Interviewer: The site's most distinctive residue is a proline, in a loop just ahead of a helix. The target is a KaiB domain-containing protein from Verrucomicrobiaceae, possibly just one domain of it.

Target sequence: MSDALPPPSAFESLAAASAGQAGSRYLLRLYIAGPTVQSTRALVNLRKICEEHLRDRYDLEVFDLLEHPEMAQADQIIAAPTTVRISPGPVRRLIGDLSDTARVLRSLDLGPTLPAAS

Starting minibinder, 93 residues: MIDLEIELKENKDYKYVEGKFKLDSDKEYSVKAMAFEDEGKNLIVFLLRNKKGKPYFGFAEVPLDKKITVEVLIEALKKFVELFIKKYKKEEQ

Backbone model:
């Protein structure tokens, strides 16, 4: 079938965010165990939340524990999908598909300014 | 010319297409393309990474009435890789 798909727009957007502001950024990791429906939903939701609330103030990494099982022990991941705020400290974790935006923002302490040490 | 190796990955929990390619003879990348057909959304989700580098991700919207087949995933993955390579070459300038 020859129908063209639109180009992935988030790829271009991610590159601009990575070149954004120095010094005041959240580092978030999403751990998945294969690209299941629940894991893919988590990624879709997390990207939307970050772009709506943290534009230009975040870095997002996605790791598949089937490819990197050593990271489960390192970051104490007991279920997938799990999202971790690596930086700023302290580390915060949230299990699940991130469908409740308010809960995500509260649980990972994400806001318009970086949190002070808590 | 980019040698893109493509493989279908499937089990009871998921189905996605994976591509592997090299740039600059020493940078190896893998990219996954997977369908997301849930919650009134019809998307292809891409995860691209090199072995040690920062991952990239992307999304392509698909019309709600179009089924995302393996052939669609392969076509989308090739297009995403082309966009990544174009971006990569711009950043080297």

What kind of evidence do we have?

Designer: All structures and binding effects here are computed, and none is measured. Each mutant is compared with the working design, the best so far. Edits are always in the binder.

Interviewer: The start has no reliable pose, so its contacts are unknown. True or false: L4M/K41E, in a loop and a strand, would favor binding.

Designer: True, as predicted, and this becomes the working design. E41 forms a salt bridge with target K48, while M4 makes no lasting contact. Removing a possible repulsion between lysines may help, though neither edit is tested alone.

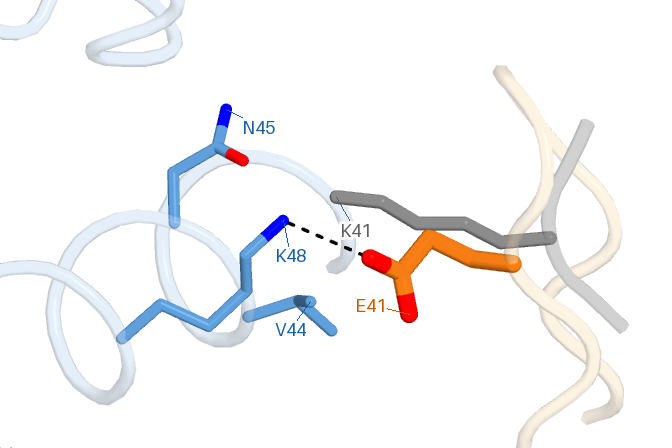
K41E near target V44, N45 and K48, with the old side chain gray, the new one orange and target residues blue. Throughout, dashed lines are the polar contacts of just the one model drawn; the description keeps to bonds found in a majority of the models.

Interviewer: Y14 rests on target P35, E41 pairs with target K48, and L83 touches target P8. F57 packs against target F11, E12, L43, L60 and V62, with a backbone hydrogen bond to F11. Is Y14L/E41F/F57P/L83K tolerated?

Designer: Yes, with predicted affinity about unchanged, so the working design stays. The pose shifts. L14 spans target P35, T36 and V37, and F41 lies against K48, but P57 keeps only L43 and V62, and K83 loses contact. Gains and losses may cancel.

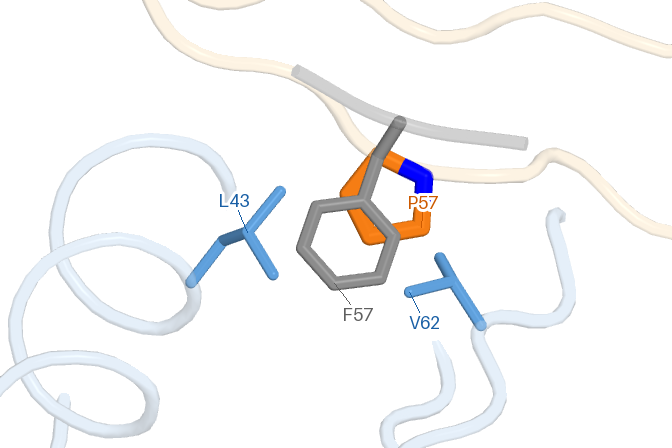
F57P by target L43 and V62, with the old binder laid onto the new pose.

Interviewer: Strand residue F46 and helix residue K79 both touch target P8. Tag F46W/K79F: better, worse or tie?

Designer: Far worse in the prediction, with no dependable pose. Two bulkier rings may crowd that spot, but I can't separate their effects.

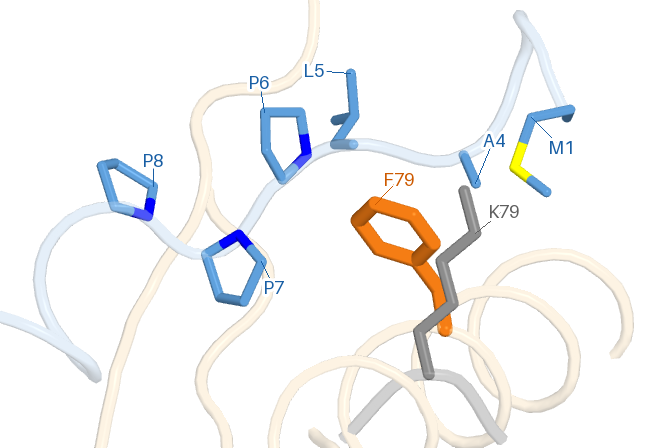
K79F beside target M1, A4, L5, P6, P7 and P8.

Interviewer: V45, on a strand, sits against target T40. How does V45Y alter the interaction?

Designer: The modelled interaction is diminished, and the pose becomes uncertain. Tyrosine is probably too large to fit against the target helix there.

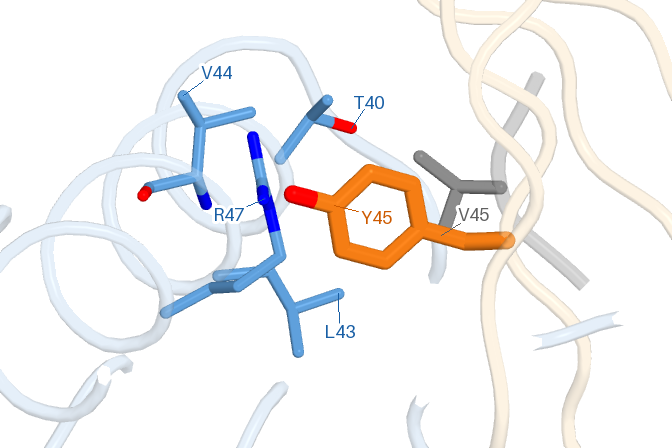
V45Y with target T40, L43, V44 and R47.

Interviewer: Y56 packs on target E12, and K87 forms a salt bridge with it. Might Y56L/K87L bind more poorly?

Designer: Yes, much poorer binding is expected, and no convincing pose emerges. Leucines offer that glutamate neither charge nor hydrogen bonds, which could explain it.

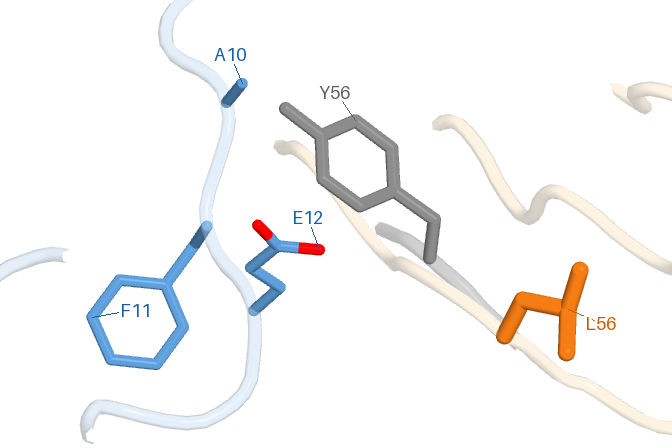
Y56L laid onto the earlier pose, near target A10, F11 and E12.

Interviewer: Back to F46, against target P8. True or false: F46L would favor binding.

Designer: False; predicted binding is essentially unaffected, and we keep F46. Leucine still reaches P8, although binder V72 leaves target L5. The ring seems dispensable.

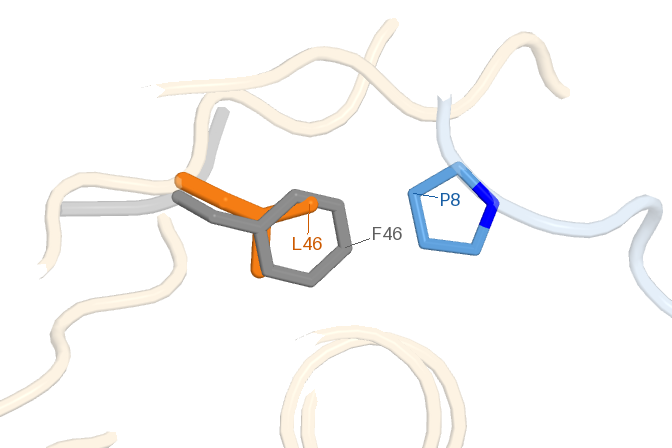
F46L beside target P8.

Interviewer: R49 makes a salt bridge with target E67, and neighboring strand residue F57 has its contacts with target F11, E12, L43, L60 and V62. Is R49S/F57H tolerated?

Designer: Yes, and predicted affinity improves greatly, so both carry forward. S49 just grazes target E67 and H68. H57 packs on target E12, S13, L60 and V62, while binder F84 and K87 settle onto target F11. Smaller side chains may let the surfaces seat better, even at the cost of a salt bridge, but the credit belongs to the pair.

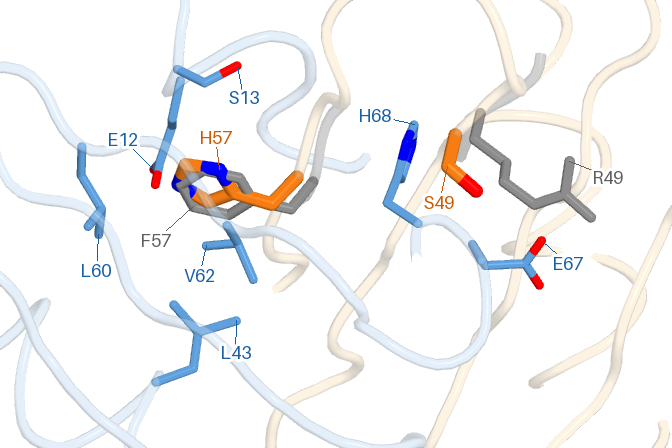
R49S/F57H among target E12, S13, L43, L60, V62, E67 and H68.

Interviewer: E18 lies near the like-charged target E67, and helix residue E75 has no regular partner. Better, worse or tie for E18D/E75P?

Designer: A computed tie, so neither is kept. Neither new residue holds a contact, and binder Y14 gains a hydrogen bond to the target P35 backbone. The repulsion that disappears may have been minor.

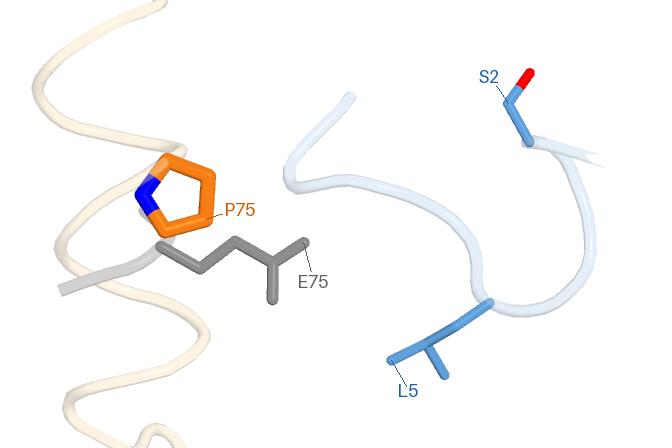
E75P near target S2 and L5.

Interviewer: K32 forms salt bridges with target D64 and E67, and S49 brushes target E67 and H68. What does K32R/S49K do to the interaction?

Designer: It is sharply diminished in the prediction. Yet R32 keeps both bridges and K49 adds one to E67, while binder F80 loses target A10. The contacts don't readily explain this, though it fits the idea that position 49 dislikes long, positive side chains.

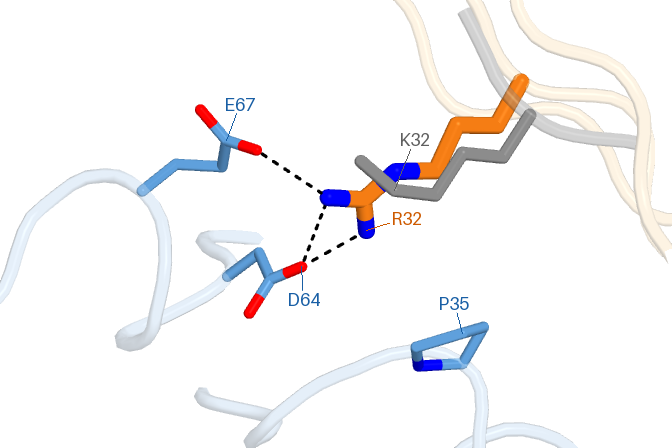
K32R with target P35, D64 and E67.

Interviewer: Strand residue Y14 now lies on target P35 and T36. Might Y14L alone bind more poorly?

Designer: No, it should bind better by the prediction, and it joins the working design. Leucine adds target V37, and binder V45 gains target L43. A compact, branched side chain apparently suits the start of this helix, a benefit the accompanying edits may have masked earlier.

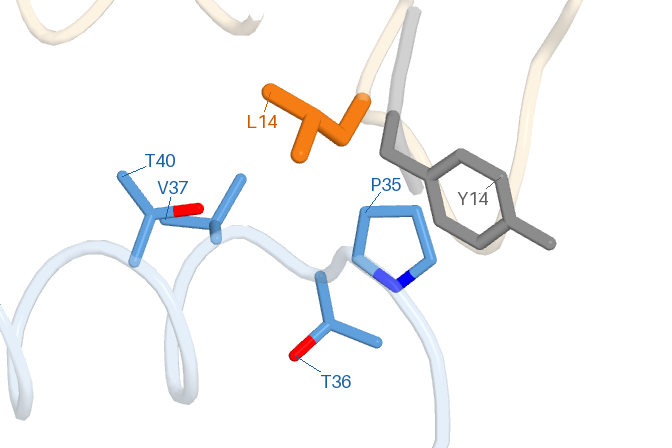
Y14L against target P35, T36, V37 and T40.

Interviewer: I44, on a strand, only skims target L5. True or false: I44L would favor binding.

Designer: False; it is predicted to disfavor binding. L44 has no stable contact and the pose moves, despite new contacts elsewhere with target L5, E67 and H68. Isoleucine's branching near the backbone may support the strand better.

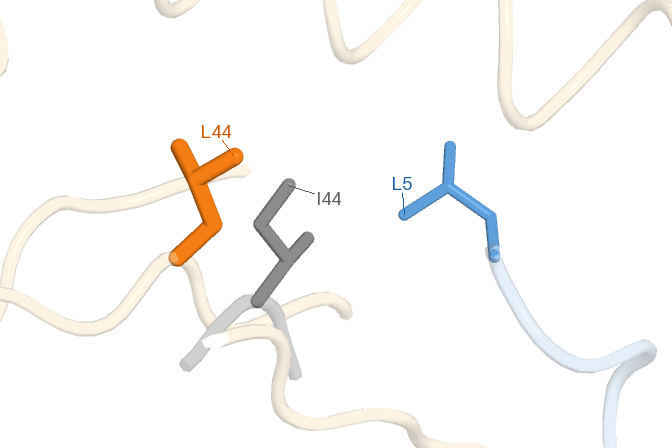
I44L near target L5.

Interviewer: E41 bridges to target K48 and K66 to target D3, while I44 and E75 graze target L5 and M1 respectively. Is E41Y/I44F/K66R/E75S tolerated?

Designer: No, much of the predicted affinity is lost. Y41 hardly reaches K48 and F44 makes no steady contact. R66 meets target A4 and the D3 backbone, and S75 touches L5. Both original bridges go, although binder D38 picks up K48. That loss or the change at 44 could be responsible.

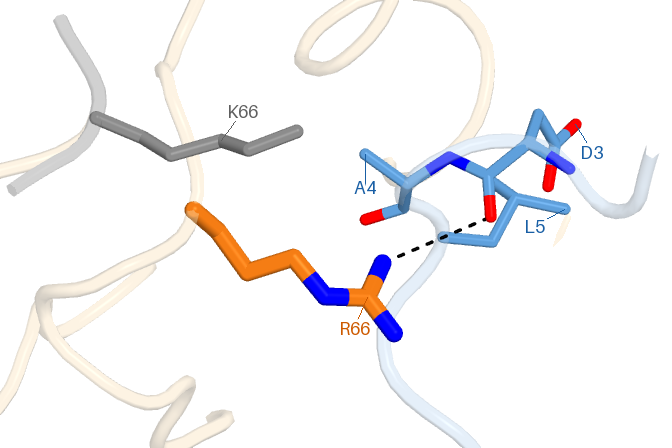
K66R beside target D3, A4 and L5.

Interviewer: Binder V62, in a loop, lightly touches target L5. Which tag fits V62P: better, worse or tie?

Designer: Worse, as modelled. P62 loses that contact, and binder F80 leaves target F11. Proline may constrain the backbone awkwardly just past the strand.

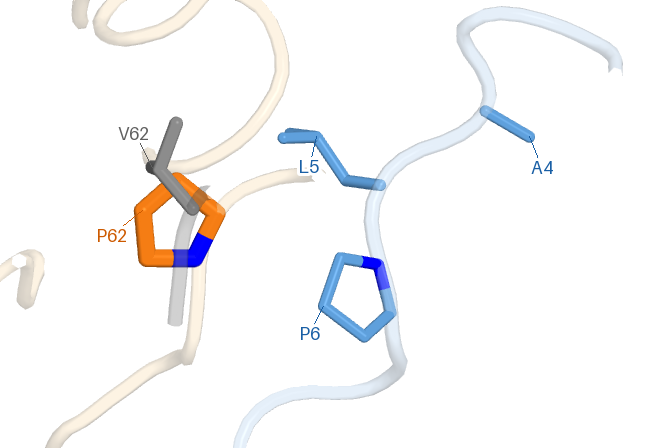
V62P near target A4, L5 and P6.

Interviewer: L47 packs on target V62, and binder E61 brushes target P6 and R47. How does L47K/E61L change the interaction?

Designer: The computed interaction is greatly diminished, with no trustworthy pose. The pair probably puts a charge against a nonpolar patch while removing an acid near an arginine, and either could hurt.

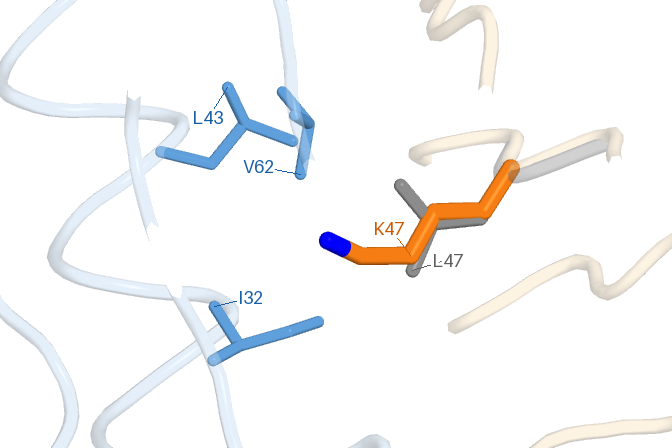
L47K laid onto the earlier pose, by target I32, L43 and V62.

Interviewer: D13 grazes target V37, M34 rests on target P35, L83 rests on target F11, and L73 has no steady contact. Might D13G/M34I/L73Q/L83E bind more poorly?

Designer: No, better binding is expected, and all four carry forward. I34 covers target P35 and T40, while G13, Q73 and E83 make no lasting contact. Binder E41 gains target V44, though some packing on target F11, L43 and V44 is lost elsewhere. Isoleucine's fit is a plausible cause, but it isn't isolated.

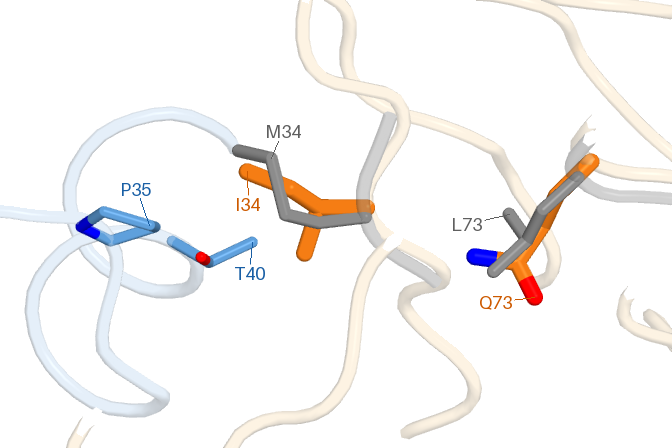
M34I/L73Q, with target P35 and T40.

Interviewer: Loop residue K12 lies against target T36, and helix residue K78 has no regular partner. True or false: K12E/K78E would favor binding.

Designer: False; predicted binding stays about level, so the lysines remain. E12 merely grazes T36, and E78 stays clear of the target. Charge seems to matter little at these positions.

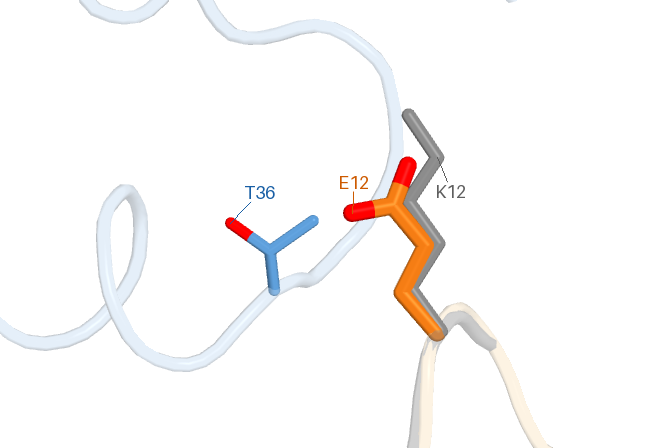
K12E next to target T36.

Interviewer: Neither F46 nor E75 now holds a steady target contact. Is F46I/E75Y tolerated?

Designer: Yes, with computed affinity about the same, and it isn't adopted. I46 makes no contact, Y75 reaches target L5, and the pose shifts, adding packing on target L14, A16 and L43. The target's N-terminal tail may be too mobile to reward an extra contact.

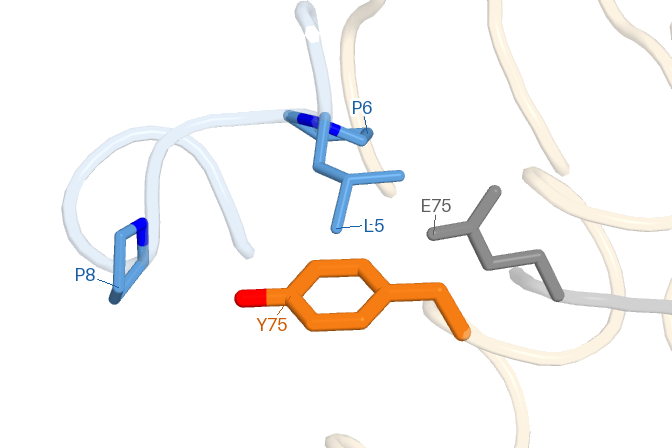
E75Y near target L5, P6 and P8.

Interviewer: H57 packs on target L60 and V62. Better, worse or tie for H57P?

Designer: Much worse, by the prediction. P57 keeps only V62. Proline lacks histidine's reach and a backbone NH, so it may suit this strand poorly. Its earlier tie came against phenylalanine, with other edits and a shifted pose, so the cost seems to depend on context.

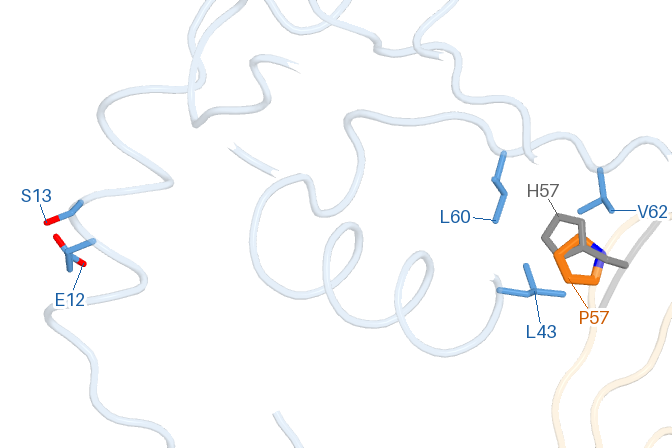
H57P with target E12, S13, L43, L60 and V62.

Interviewer: Binder L14 covers target P35, T36 and V37. K32 touches target P35 and bridges to E67, F59 packs on target L43 and R47, and F80 has no steady contact. What does L14Q/K32W/F59H/F80W do to the interaction?

Designer: It is predicted to weaken it greatly, and the pose shifts. Q14 only skims its three partners. W32 packs on target I32 and P35 without the bridge, H59 hydrogen-bonds to R47 but leaves L43, and W80 remains out of contact. Binder E61 also loses its bridge to R47. Lost nonpolar packing and charge pairing probably both contribute.

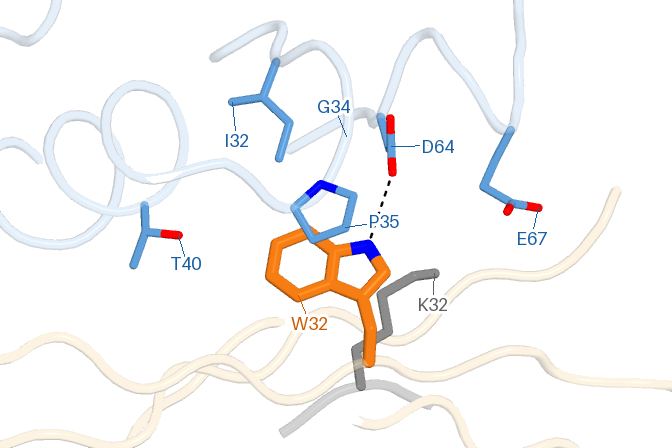
K32W among target I32, G34, P35, T40, D64 and E67.

Interviewer: Which design comes out best overall?

Designer: The one carrying L4M/D13G/Y14L/M34I/K41E/R49S/F57H/L73Q/L83E. It is predicted to bind far better than the start, with a confidently modelled interface.

Final sequence: MIDMEIELKENKGLKYVEGKFKLDSDKEYSVKAIAFEDEGENLIVFLLSNKKGKPYHGFAEVPLDKKITVEVQIEALKKFVEEFIKKYKKEEQ

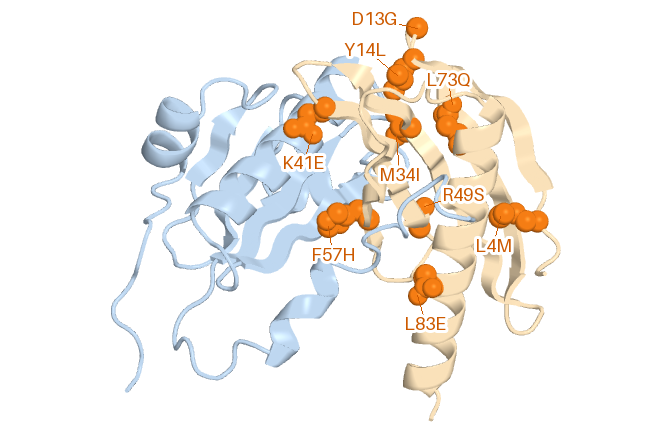
The final complex, with the target pale blue, the binder pale orange and side chains changed from the start as orange spheres.

Interviewer: So what does this target want from a binder?

Designer: The predictions favor nonpolar cover over target P35 and the following helix, supplied by binder L14, Y16, I34, F36, L43, V45 and F59. Position 14 prefers leucine to tyrosine, and 45 valine to tyrosine. Binder H57 lies on target L60 and V62, while Y56, F84 and K87 gather around target F11.

Complementary charges line the edges: binder D38, E41 and E61 meet target R41, K48 and R47 respectively, and binder K32 meets target E67. A small serine at 49 hydrogen-bonds to E67 too. Many of these roles rest on modelled contacts or grouped edits, so they are less certain.

The predictions argue against bulk at 45, proline at 57 or 62, replacing I44 and, more tentatively, a positive charge at 47 or 49. Extra salt bridges or contacts with the target's tail don't, by themselves, promise a better predicted binder.